# Fitting a minibinder to an archaeal DUF2258 protein

The starting design, a 72-residue minibinder, rests its first two helices and the loop after them against an archaeal DUF2258 domain-containing protein. Every structure and binding outcome here is a computed prediction, not an assay result.

Target sequence: MPTLSTGFIRAAGYARKARRVLFATARNVDSKEVVRASAEFNMKLFERLQEMGVRKEDIVRIRCDFDIVEENGEKKIVWNWDTLDIEVYVKGVGRGETIEKVITYLEDVAVKIEELITSVDQSLEKLKELVHSVRGQIEELKAGRIPTVEESMAEKEVEES

Starting binder: DGDDDDDDEERKKKLIDEATAEADEFSKVSGLPLKEAKKIVAPDFLIAILFAGDDEDDDDDIQLILAWVQSQ

Structure prediction before any mutation:
């Protein structure tokens, strides 16, 4: 059973490290599946690290076992969350910090994140439309069609309105 | 403000350079096209921004990463 281990890293960088390690560890798995599993891991860890009150400057070591299983002829990564181990090393934080202060901080961050997500959702929908258009142009090129560069540039301009 | 200022542009350029370097390296390792690699690494940078700071620049940096994913 393979294990993802970040080693000792700054907490803010966990997602980049985890993705890099997972790709190195799960070499015989399709990249699309590795990306999906990495995203699943990162969302789970974001919640857990926020619940634990982990700050950007804290040092963490994150370890989690995973299985590679075959489903419909394709390999799939399944996280064994019961093995998730998060070590937190708090540097430069004074003694006497209370769980209540940590909870208040996390609630403030969550509110700010929700406000930013709302703002980003509108832009994200425009970006999704653009991605679909670009993907369509790519498929047309693969089928022997050739759209012009000017059309692609016009779509970028509309996004910034 | 609404347009790029010189100090903000330097900070924003550094962020985009880091994201581009990550996407380039990831594209090389994964074999995916650069545009796909950018879409995949962008959430990692968004996570880092949200973790690293709670200052006024977070919203600007998030918008910058979202725009960067669309570029090219």

The binder's E22, E25 and D44 form salt bridges with a basic patch made of the target's R16, R19 and R20. Binder F26 lies against target R19 and F23, while binder I47, L50 and F51 gather around target F46. Each variant makes substitutions in the incumbent, the best binder so far, and is compared with it.

## The helical face and its edges

Our calculations indicate that S to E at position 30, L to V at position 32 and L to F at position 50 together disfavor complex formation. In the incumbent, S30 grazes target S31, L32 has no steady partner and L50 leans on target F46. The variant has no reliable pose, so crowding by the new ring is only a possibility.

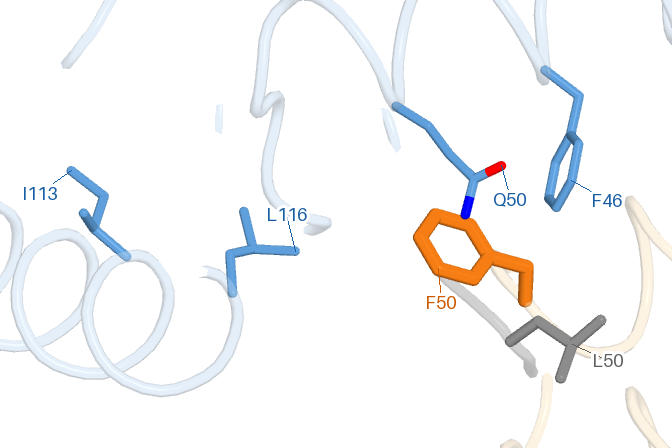
L to F at position 50 near target F46 and Q50, with the old side chain gray, the new one orange and target residues blue. The close-ups each come from a single predicted structure, whose polar contacts are dashed; the description keeps to bonds found in a majority of the models.

The predicted effect of E to Q at position 22 is weaker binding. E22, on the first helix, pairs with target R16, R19 and R20. Glutamine keeps the shape but drops the charge, and the pose becomes uncertain, suggesting that the charge matters.

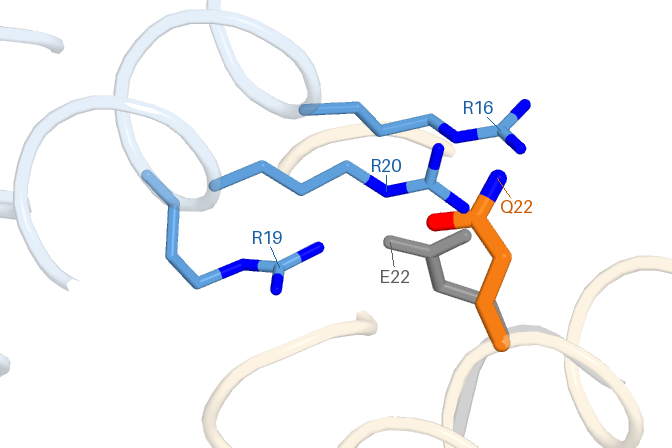
E to Q at position 22, laid onto the incumbent's pose beside target R16, R19 and R20.

The combination of E to Y at position 22, D to Q at position 55 and L to Y at position 66 is worth a look, because it impairs predicted binding. No clear pose emerges. Of the original residues, only E22 steadily contacts the target, making its lost charge the leading suspect.

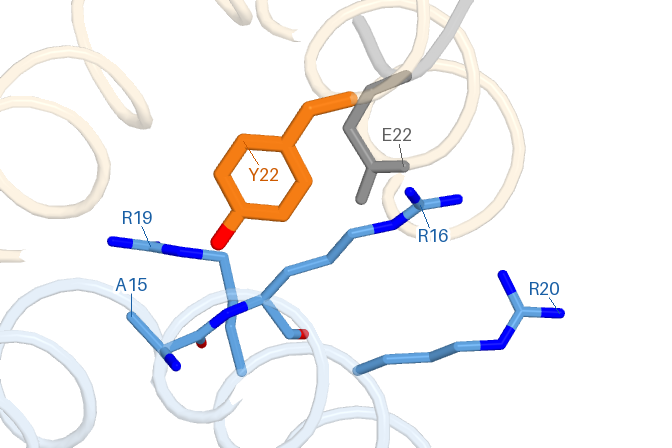
E to Y at position 22, with target A15, R16, R19 and R20.

Changing S to L at position 30, K to L at position 35 and Q to N at position 70 hurts modelled binding. The placement turns uncertain, although the only contact at stake is S30 brushing target S31. The contacts do not explain this loss.

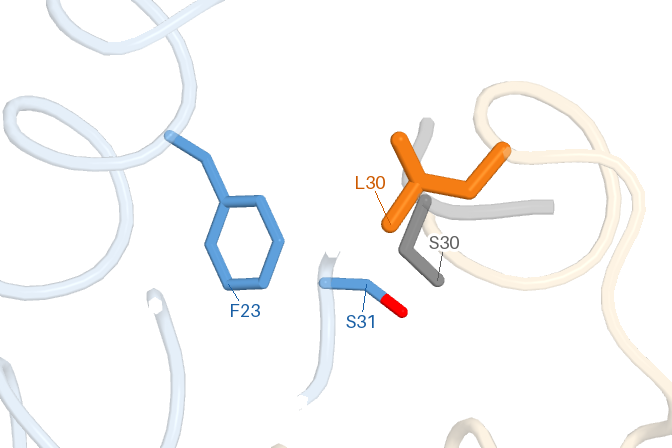
S to L at position 30, with target F23 and S31.

## The second helix and its loop

For D to Y at position 54, the predicted outcome is about the same affinity. Neither side chain at this loop position holds a steady target contact. The pose shifts and binder L50 leaves target F46, but the incumbent stays.

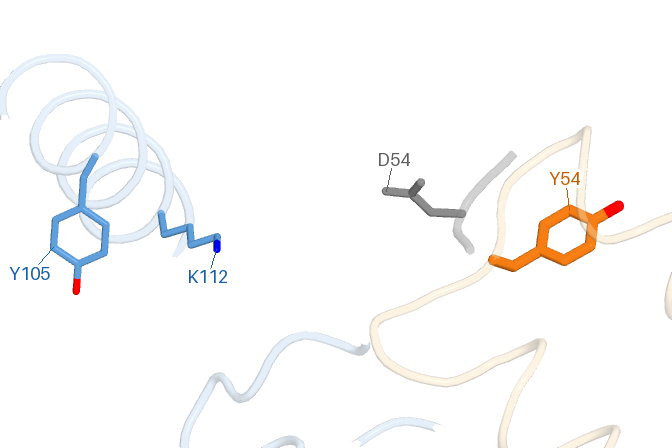
D to Y at position 54, with target Y105 and K112.

Here is what L to M at position 32, I to E at position 47 and Q to M at position 63 do to this binder: they lower predicted affinity. Only I47 has steady partners beforehand, target Y14, A15 and F46. A charge on that largely nonpolar surface could explain why no convincing pose remains, though it is not tested alone.

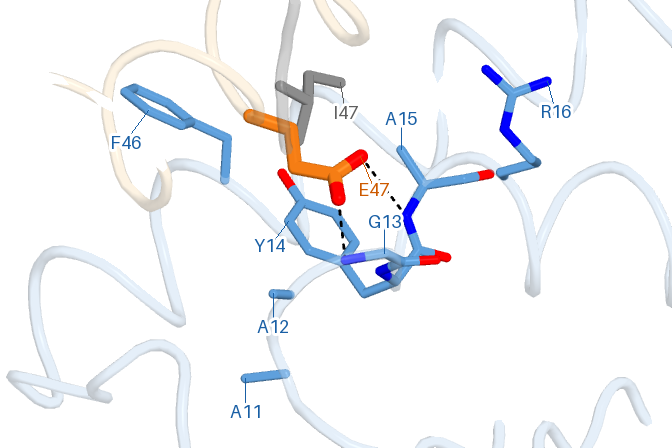
I to E at position 47, with target Y14, A15 and F46.

The calculations indicate that S to K at position 30, L to N at position 32 and L to F at position 50 disfavor complex formation. Again the pose is unresolved when phenylalanine replaces the leucine against target F46, but again positions 30 and 32 change too.

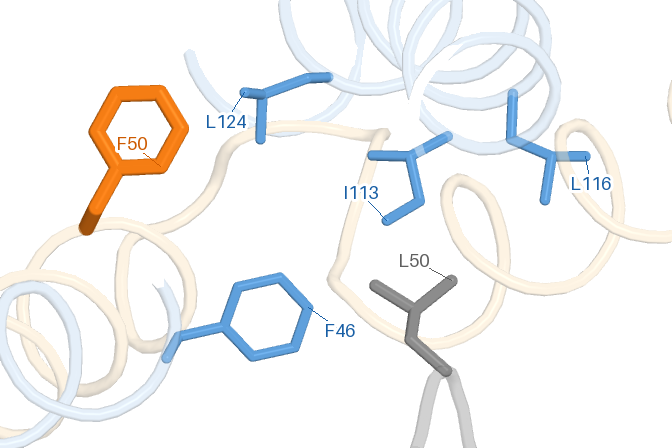
L to F at position 50, laid onto the incumbent's pose near target F46, I113 and L116.

With E to Q at position 22, F to L at position 51 and D to R at position 59, binding is expected to get weaker. F51 occupies a pocket that includes target A11, Y14, F46 and L49, while D59 has no steady contact. The pose is unreliable, but glutamine at 22 does that alone, so we learn little about leucine at 51.

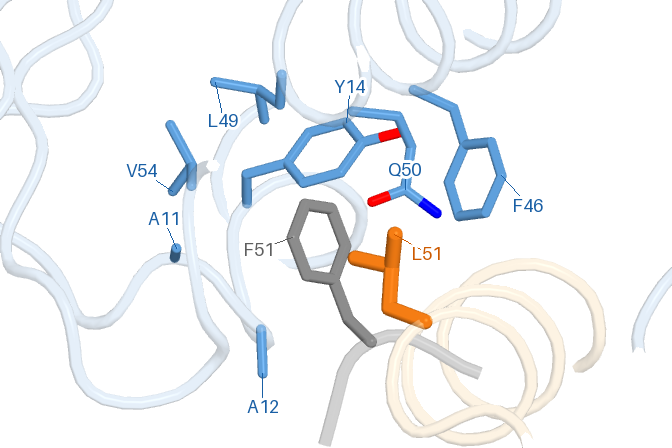
F to L at position 51, laid onto the incumbent's pose among target A11, Y14, F46 and L49.

The combination of I to L at position 49, F to L at position 51 and A to P at position 52 deserves a look, because it greatly improves predicted binding. The pose shifts. Binder L49 gains a backbone hydrogen bond to target K56, and L51 keeps target A11, Y14, F46 and K56 from the ring's wider set of partners. Where A52 only grazed target K56, P52 hydrogen-bonds to it backbone to backbone and lies against target R55. Binder D58 also gains a salt bridge with K56.

Proline restricts the backbone and may hold the loop ready for this pairing, although the substitutions share the credit. This variant becomes the incumbent.

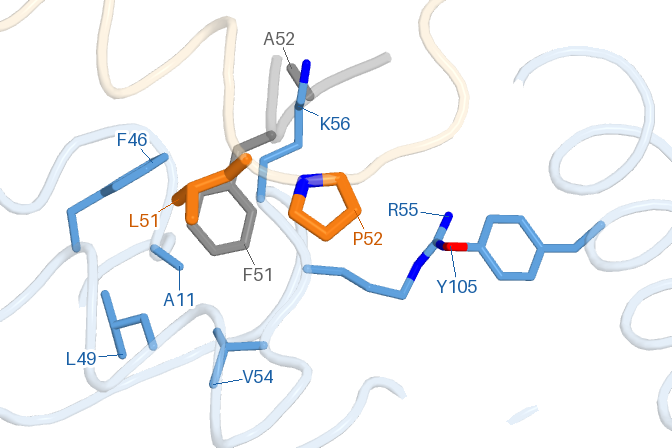
F to L at position 51 and A to P at position 52, with target A11, F46, R55 and K56.

## The charged flanks and the nonpolar center

Changing E to F at position 22, D to Y at position 54 and D to N at position 58 badly hurts modelled binding. In the incumbent, E22 forms salt bridges with target R19 and R20, D54 with target R55, and D58 with target K56. Removing these charges together plausibly explains the loss of a dependable pose.

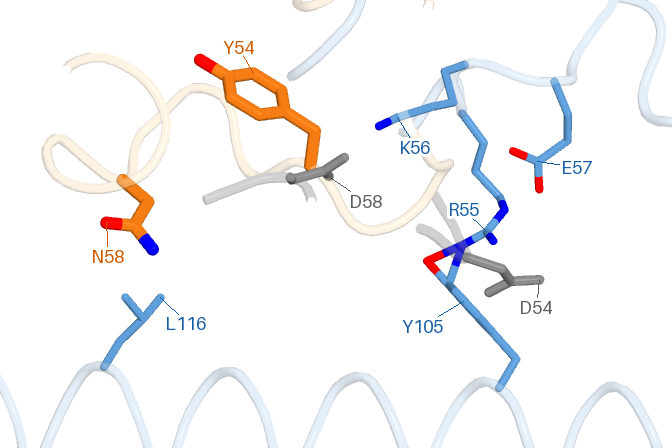
D to Y at position 54 and D to N at position 58, laid onto the incumbent's pose near target R55, K56 and E57.

For I to L at position 47, the predicted outcome is a gain of affinity. This second-helix residue keeps target Y14 and F46, gives up A15, and reaches N42 and M43. Leucine branches farther from the backbone than isoleucine, which seems to fit this surface better. The variant becomes the incumbent.

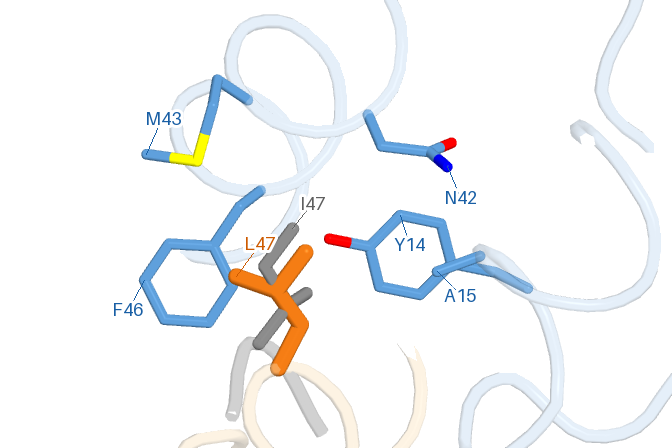
I to L at position 47, with target Y14, A15, N42, M43 and F46.

Here is what E to A at position 22, F to P at position 45 and A to G at position 48 do: they sharply lower predicted affinity, leaving no trustworthy pose. The original residues meet the target's arginine patch, R16 and A12, respectively. Besides the lost charge, proline and glycine could unsettle the second helix.

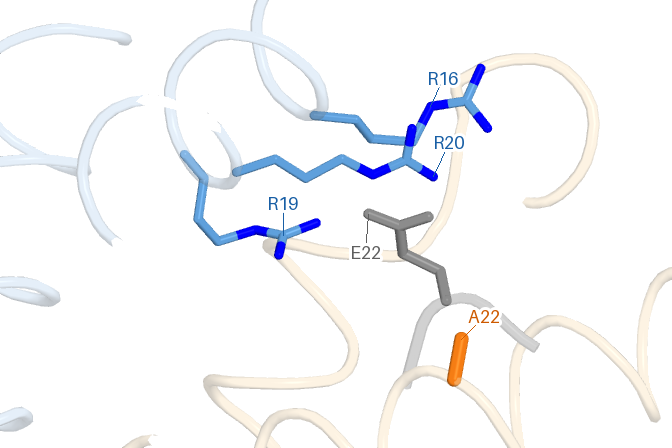
E to A at position 22, laid onto the incumbent's pose beside target R16, R19 and R20.

Our calculations indicate that D to S at position 44, G to R at position 53 and D to N at position 54 strongly disfavor complex formation. Beforehand, D44 pairs with target R19, G53 skims target R55 and E57, and D54 makes a backbone hydrogen bond to target K56. The pose becomes doubtful, perhaps because a more positive binder suits this basic surface poorly.

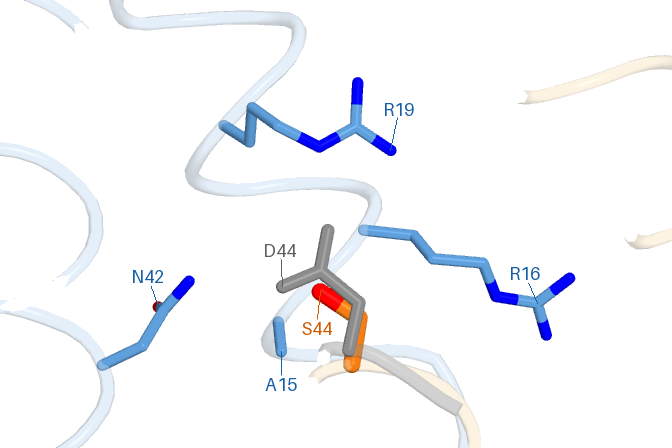
D to S at position 44, laid onto the incumbent's pose near target A15, R16 and R19.

The computed effect of L to I at position 51 is weaker binding. Isoleucine keeps target Y14 and F46 but trades A11 for R55 and K56. Branching next to the backbone may seat it less well in the nonpolar pocket.

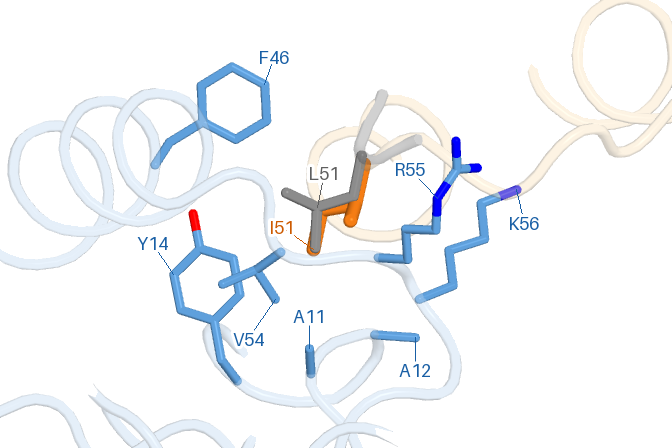
L to I at position 51, with target A11, Y14, F46, R55 and K56.

The combination of V to F at position 29, A to V at position 48 and D to E at position 58 merits a look, because it severely impairs predicted binding. In the incumbent, V29 brushes target F23, A48 sits against target A12, and D58 pairs with target K56. Every replacement is larger, so crowding may be why no firm pose emerges.

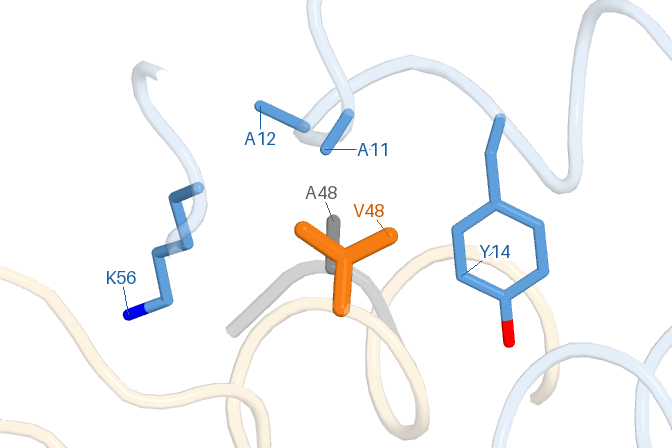
A to V at position 48, with target A11, A12, Y14 and K56.

Changing E to D at position 22 greatly hurts modelled binding, and the placement becomes uncertain. Glutamate lies along target R16 and R19 and forms salt bridges with R19 and R20. Aspartate keeps the charge but is one carbon shorter, so reach apparently matters too.

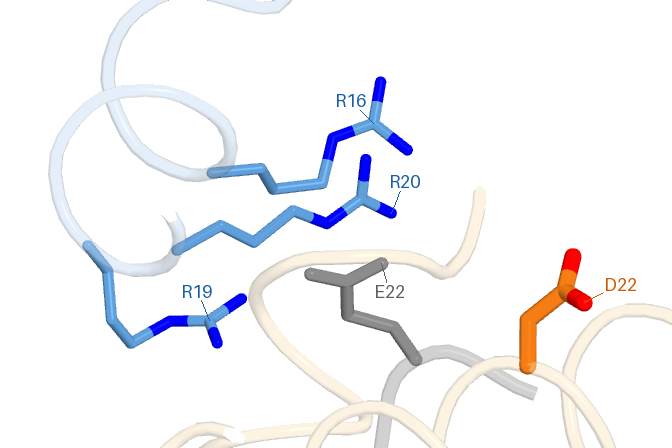
E to D at position 22, laid onto the incumbent's pose beside target R16, R19 and R20.

For K to E at position 35, A to G at position 48 and D to A at position 58, the predicted outcome is a gain of affinity. Position 35 still has no steady partner. G48 only grazes target A12 and K56, and A58 gives up the salt bridge to K56. Elsewhere, binder L47 regains target A15, binder L51 reaches target L49, and binder D54 pairs with target R55. Smaller side chains may let their neighbors settle, though no substitution is isolated. This variant becomes the incumbent.

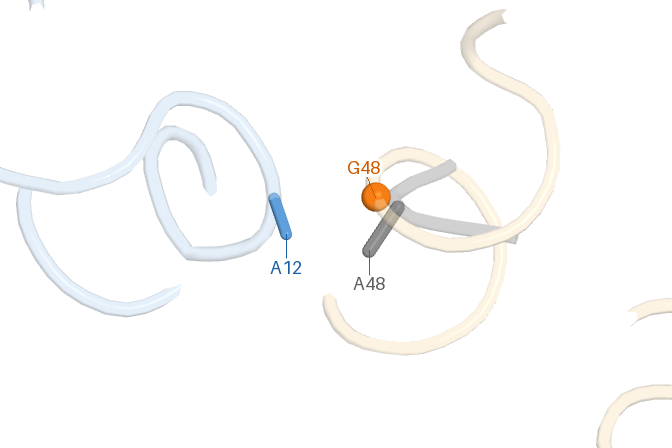
A to G at position 48, with target A12.

## The whole interface

That last variant is the best overall, with a confidently modelled interface and far better predicted binding than the start. It carries E35, L47, G48, L49, L51, P52 and A58.

Final binder: DGDDDDDDEERKKKLIDEATAEADEFSKVSGLPLEEAKKIVAPDFLLGLLLPGDDEDADDDIQLILAWVQSQ

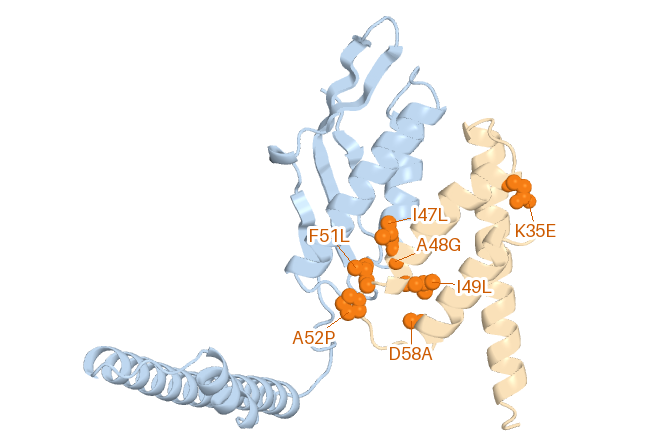
The final complex, with the target pale blue, the binder pale orange and side chains that differ from the start as orange spheres.

The predictions favor acidic side chains facing target R16, R19 and R20: glutamate at binder position 22, supported by E18 and D44. Binder F26, I40 and F45 add packing on target F23, V35 and R16, respectively. Around target Y14 and F46, the predictions favor leucine over isoleucine at binder positions 47 and 51, with L50 alongside. The target's R55 and K56 loop is met by backbone hydrogen bonds from binder L49, L51 and P52 and salt bridges from D54 and D55, while the salt bridge from D58 appears dispensable.

Above all, the predictions argue against neutralizing or shortening the binder's E22. Charge at position 47, loss of the acid at 44, and extra bulk at 48 or 50 also look unfavorable, though those warnings rest only on combined substitutions.